# Designing a nanobody against a SarA/SarZ/Rot-like protein

The target is a SarA/SarZ/Rot-like helix-turn-helix transcriptional regulator from *Mammaliicoccus sciuri*, possibly just one domain of it. Its site spans helices and loops, mixing hydrophobic and charged side chains.

Target: MNLKQIKNYLDYMEKIEKEILKEFGIDLNDLKIILIISNNNNTISKVEAYKHSNLKVSAFNIHVKKLYKLGYIHKERDVVDERTLILSTNQKLVNKIEERFNLIKRL

Starting nanobody: EVQLVESGGGLVQAGGSLGLSCSASGLTFSDYIFGWYRQAPGKQREFVARIFLGGLIVYADTVKGRFTISRDNAKNTVYLQMNSLKPEDTAVYYCSSFKVYGDDYWGQGTLVTVSS

Every structure and outcome here is computed, not measured. Numbering runs sequentially along each chain, following no antibody scheme. Each step alters the template, meaning the best binder so far, and is compared with it.

## Step 1

Q: Do phenylalanine 52 to methionine and leucine 53 to tryptophan, together, help or hinder predicted binding?

A: They hinder it greatly. In the binder's CDR2, Phe52 rests against target Glu23, Phe24, Gly25 and Leu70, while Leu53 grazes Lys69 and Leu70. The variant has no reliable pose, and neither replacement can be blamed individually. The template stays.

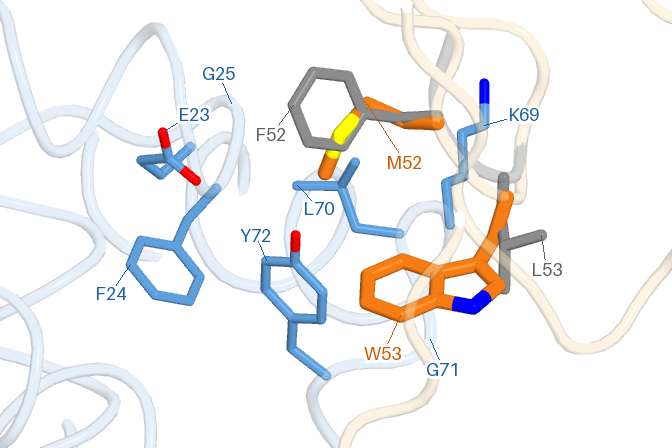
Phenylalanine 52 to methionine and leucine 53 to tryptophan, overlaid on the earlier pose, with old side chains gray, new ones orange and target residues, including Phe24 and Leu70, blue. The close-ups each come from a single predicted structure, whose polar contacts are dashed; a bond that most other predictions lack is treated as absent in the text.

## Step 2

Q: Does phenylalanine 52 to valine improve or worsen predicted binding?

A: It worsens it sharply, leaving no trustworthy pose. Valine is hydrophobic but probably too short to span the target surface that the ring covers. It is dropped.

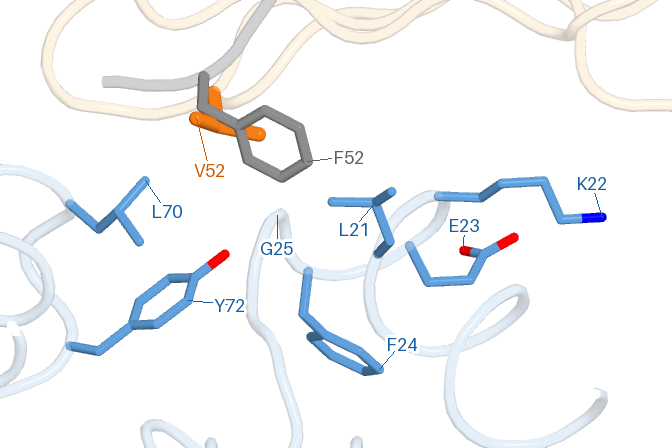
Phenylalanine 52 to valine, overlaid on the earlier pose, near target Phe24, Gly25 and Leu70.

## Step 3

Q: Is predicted binding better after aspartate 104 to proline?

A: Not better; about unchanged, so the template stays. This CDR3 position loses its salt bridge to target Lys96. Binder Tyr37 and Arg50 also lose their bonds to Glu23, and Phe98 leaves Phe24. New contacts may compensate: binder Val100 makes a backbone hydrogen bond to Lys96, and Tyr101 meets Leu93.

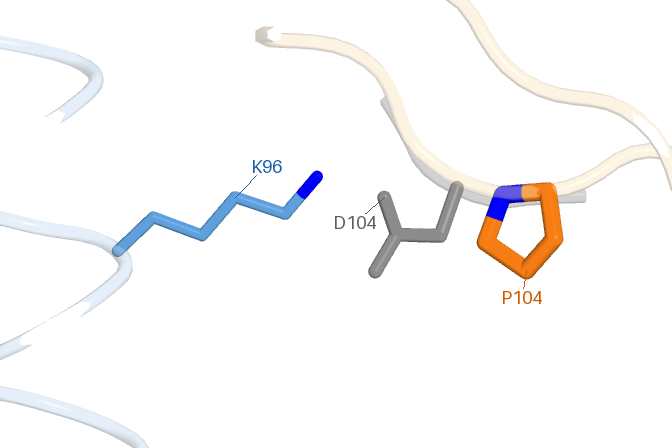
Aspartate 104 to proline, with target Lys96.

## Step 4

Q: What is the predicted verdict on tyrosine 101 to lysine?

A: A hindrance, and it is discarded. In CDR3, Tyr101 hydrogen-bonds to target His74 and lies against Asn90 and Lys92. The variant sits differently, with Lys101 only brushing target Asp27. Repulsion from Lys92 may contribute.

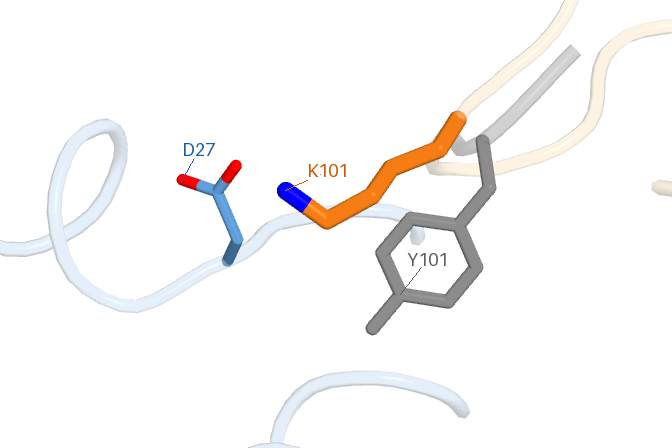
Tyrosine 101 to lysine, with the old binder overlaid on the new pose, near target Asp27.

## Step 5

Q: Does tyrosine 101 to threonine strengthen or weaken modelled binding?

A: It strengthens it, giving a new template. The ring's contacts give way to a backbone hydrogen bond to target Lys92. A small, uncharged side chain may let the loop's main chain settle against the target.

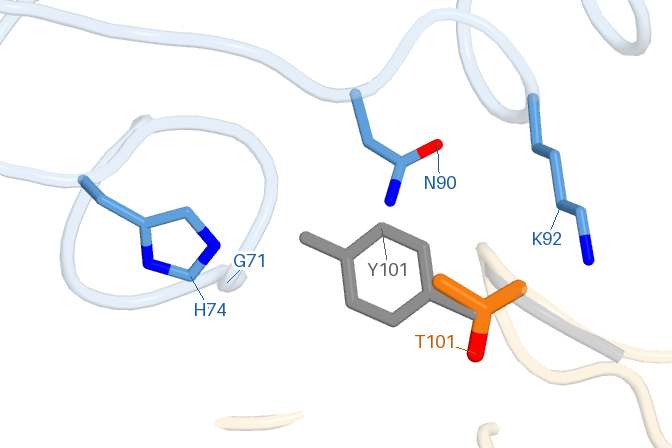
Tyrosine 101 to threonine, near target His74, Asn90 and Lys92.

## Step 6

Q: Is binding expected to be better after valine 100 to isoleucine?

A: No, about the same. Both side chains nestle against target Tyr72 and Leu93, so the extra carbon apparently adds little to this CDR3 contact. Valine stays.

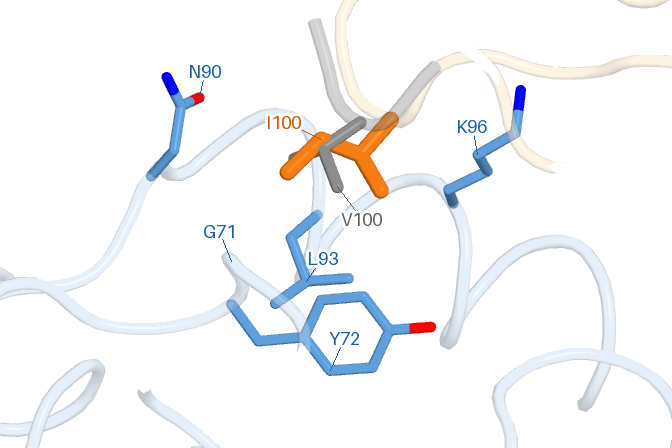
Valine 100 to isoleucine, near target Tyr72 and Leu93.

## Step 7

Q: Is leucine 53 to proline a predicted help, a hindrance, or neither?

A: A major hindrance, so leucine stays. Leu53 now leans on target Leu70, whereas proline only skims Lys69 and Leu70. Binder Leu56 also leaves Leu70, and Tyr37 loses its hydrogen bond to Glu23. Proline's short, rigid ring may unsettle the loop.

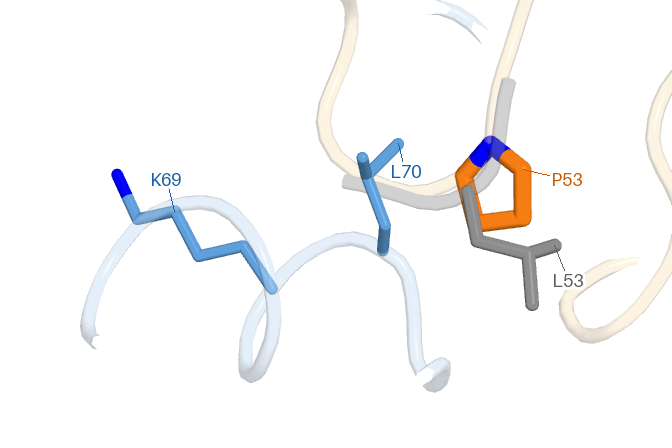
Leucine 53 to proline, near target Lys69 and Leu70.

## Step 8

Q: Does phenylalanine 52 to threonine improve or worsen computed binding?

A: It worsens it greatly and is dropped. No dependable pose emerges. Threonine resembles valine in shape, which suggests that neither can replace the ring's broad contact from target Glu23 across to Leu70.

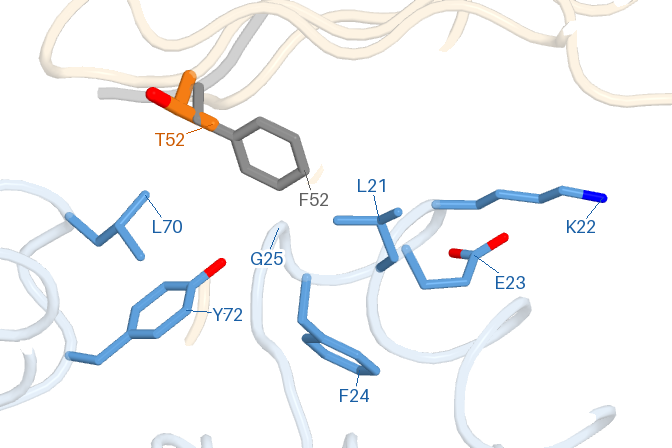
Phenylalanine 52 to threonine, overlaid on the earlier pose, near target Glu23, Phe24 and Leu70.

## Step 9

Q: Is predicted binding better after leucine 56 to asparagine?

A: No, it is far worse, and the template stands. In CDR2, Leu56 covers target Gly25 and Leu70, while asparagine merely grazes Lys66. A polar amide seems poorly suited to that nonpolar patch.

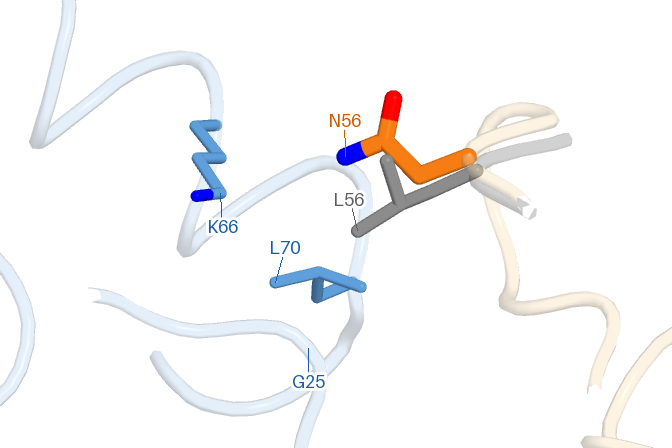
Leucine 56 to asparagine, near target Gly25, Lys66 and Leu70.

## Step 10

Q: Does leucine 53 to lysine help or hinder modelled binding?

A: It hinders it and is set aside. Leucine's contact with target Leu70 dwindles to a light touch on Lys69 and Leu70. Lost hydrophobic contact is a likely cause, perhaps compounded by positive charge beside Lys69.

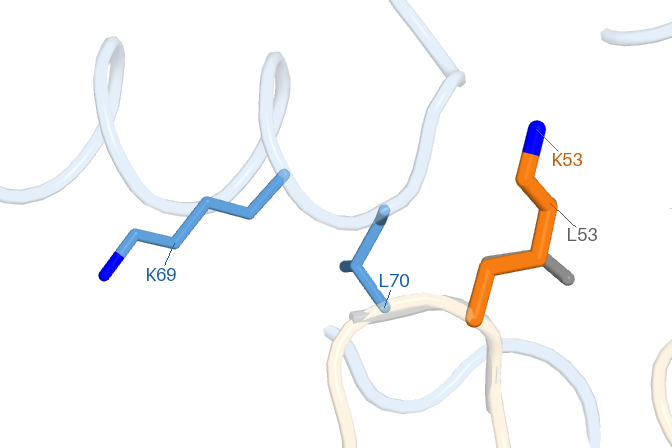
Leucine 53 to lysine, near target Lys69 and Leu70.

## Step 11

Q: Does phenylalanine 98 to tryptophan improve or worsen predicted binding?

A: It improves it, and the variant becomes the template. This CDR3 residue keeps its contacts with target Phe24 and Lys96 and now reaches Tyr72, while binder Val100 picks up Asn90. The larger ring plausibly fills the space better.

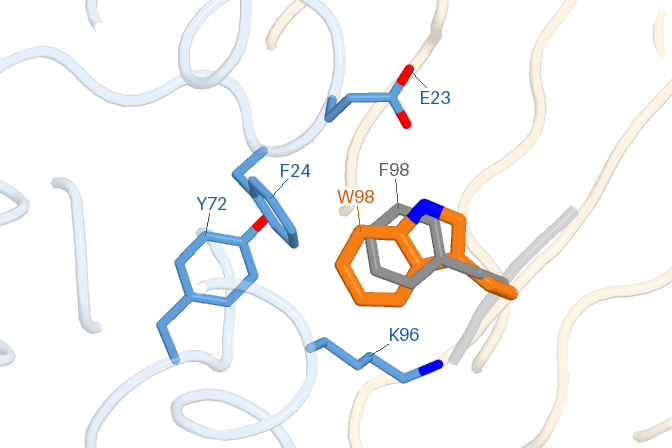
Phenylalanine 98 to tryptophan, near target Phe24, Tyr72 and Lys96.

## Step 12

Q: Is computed binding better after arginine 50 to asparagine plus glycine 102 to tryptophan?

A: No, it is worse, and neither is kept. In CDR2, Asn50 preserves the hydrogen bond to target Lys22's backbone but loses arginine's packing and salt bridge with Glu23. In CDR3, Trp102 loses glycine's backbone hydrogen bond to Lys96 and finds no lasting contact. Either change could be responsible.

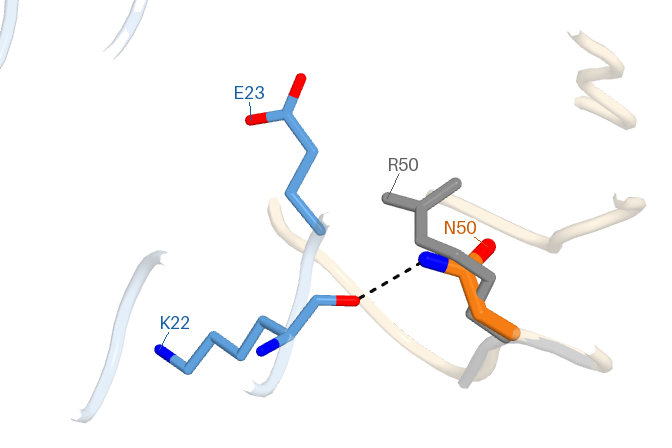
Arginine 50 to asparagine, near target Lys22 and Glu23.

## Step 13

Q: What is the predicted verdict on leucine 53 to glutamine?

A: A severe hindrance, so the template stays. Glutamine still contacts target Leu70 and even hydrogen-bonds to its backbone. However, binder Leu56 leaves Leu70, and the hydrogen bonds from Tyr37 to Glu23 and Gly102 to Lys96 disappear. Leucine may help hold the wider interface in place.

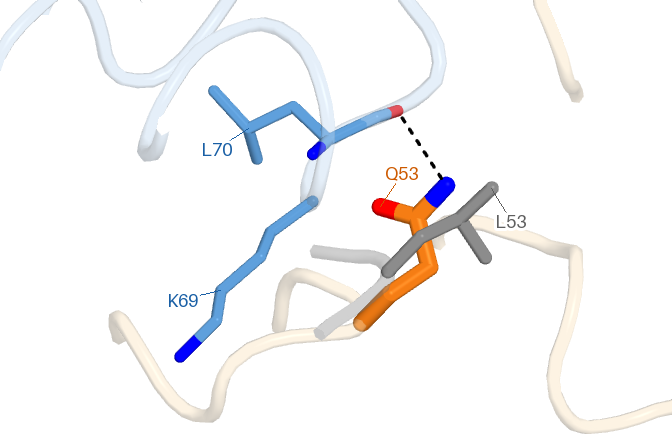
Leucine 53 to glutamine, near target Lys69 and Leu70.

## Step 14

Q: Do valine 58 to aspartate and aspartate 104 to phenylalanine improve or worsen modelled binding?

A: They worsen it greatly, yield no reliable pose, and are dropped. In the template, CDR2's Val58 meets target Leu21, and Asp104 pairs with Lys96. Placing a charge against leucine may be costly, but the two effects cannot be separated.

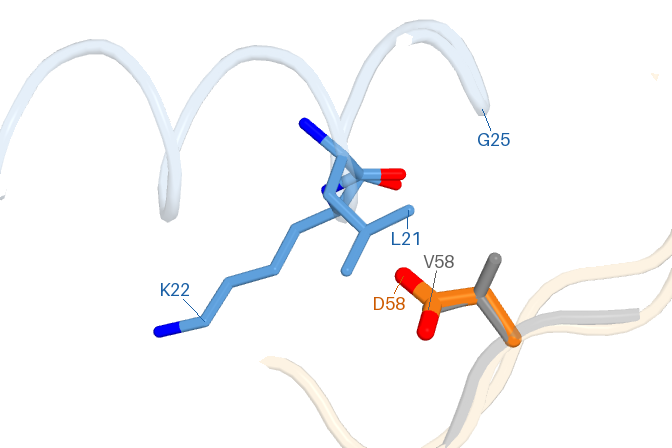
Valine 58 to aspartate, overlaid on the earlier pose, near target Leu21 and Lys22.

## Step 15

Q: Is predicted binding better after glycine 102 to glutamate?

A: No, it is worse, so glycine stays. The backbone hydrogen bond to target Lys96 survives, so the contacts do not explain the decline. The loop may need glycine's flexibility.

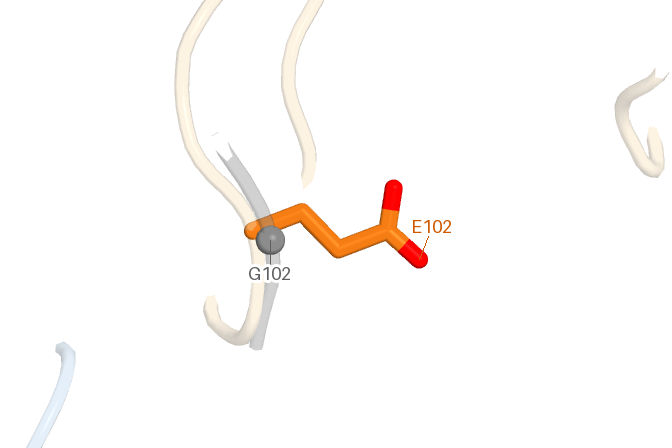
Glycine 102 to glutamate, with no target residue close enough to draw.

## Step 16

Q: Do tryptophan 98 to arginine and threonine 101 to alanine help or hinder predicted binding?

A: They help, and both are kept. Arg98 gives up target Phe24 and Tyr72, stays against Lys96 and hydrogen-bonds to Glu23's backbone. Ala101 trades the backbone hydrogen bond to Lys92 for packing against Lys92 and Leu93. Meanwhile, binder Val100 leaves Asn90 and Asp104 loses its salt bridge. The credit belongs to the pair, since neither is tested alone.

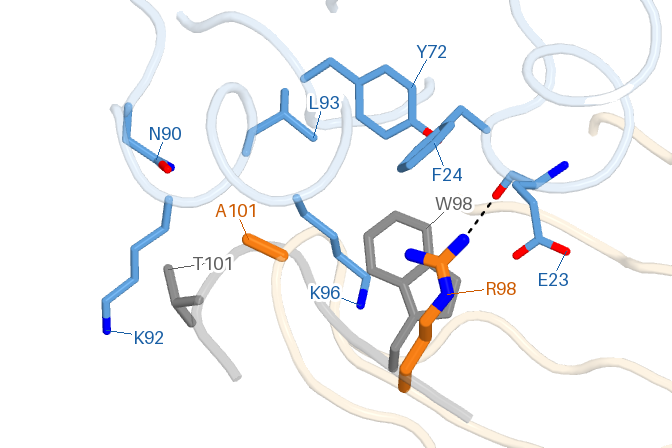
Tryptophan 98 to arginine and threonine 101 to alanine, near target Glu23, Lys92, Leu93 and Lys96.

## The resulting design

The best design differs from the start only at Arg98 and Ala101. It is predicted to bind far better, with a confidently modelled interface.

Final nanobody: EVQLVESGGGLVQAGGSLGLSCSASGLTFSDYIFGWYRQAPGKQREFVARIFLGGLIVYADTVKGRFTISRDNAKNTVYLQMNSLKPEDTAVYYCSSRKVAGDDYWGQGTLVTVSS

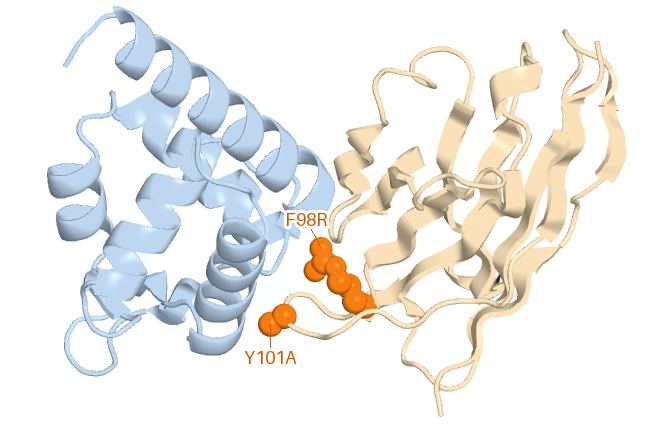
The final complex, with the target pale blue, the binder pale orange and side chains that differ from the start as orange spheres.

## What this target wants

The predictions favor a hydrophobic CDR2: Phe52 across target Glu23 to Gly25 and Leu70, with Leu53 and Leu56 also on Leu70. Beside them, binder Val58 meets Leu21, while Phe47 and Arg50 engage Lys22, though none of these is tested alone.

In CDR3, they favor valine or isoleucine at 100 against target Tyr72, a small uncharged residue at 101 beside Lys92, and glycine at 102 by Lys96. Position 98 accepts long or bulky side chains: tryptophan, or arginine when paired with Ala101. The salt bridge from Asp104 appears dispensable.

The predictions weigh against small side chains at 52, proline or polar residues at 53, asparagine at 56, lysine at 101 and glutamate at 102.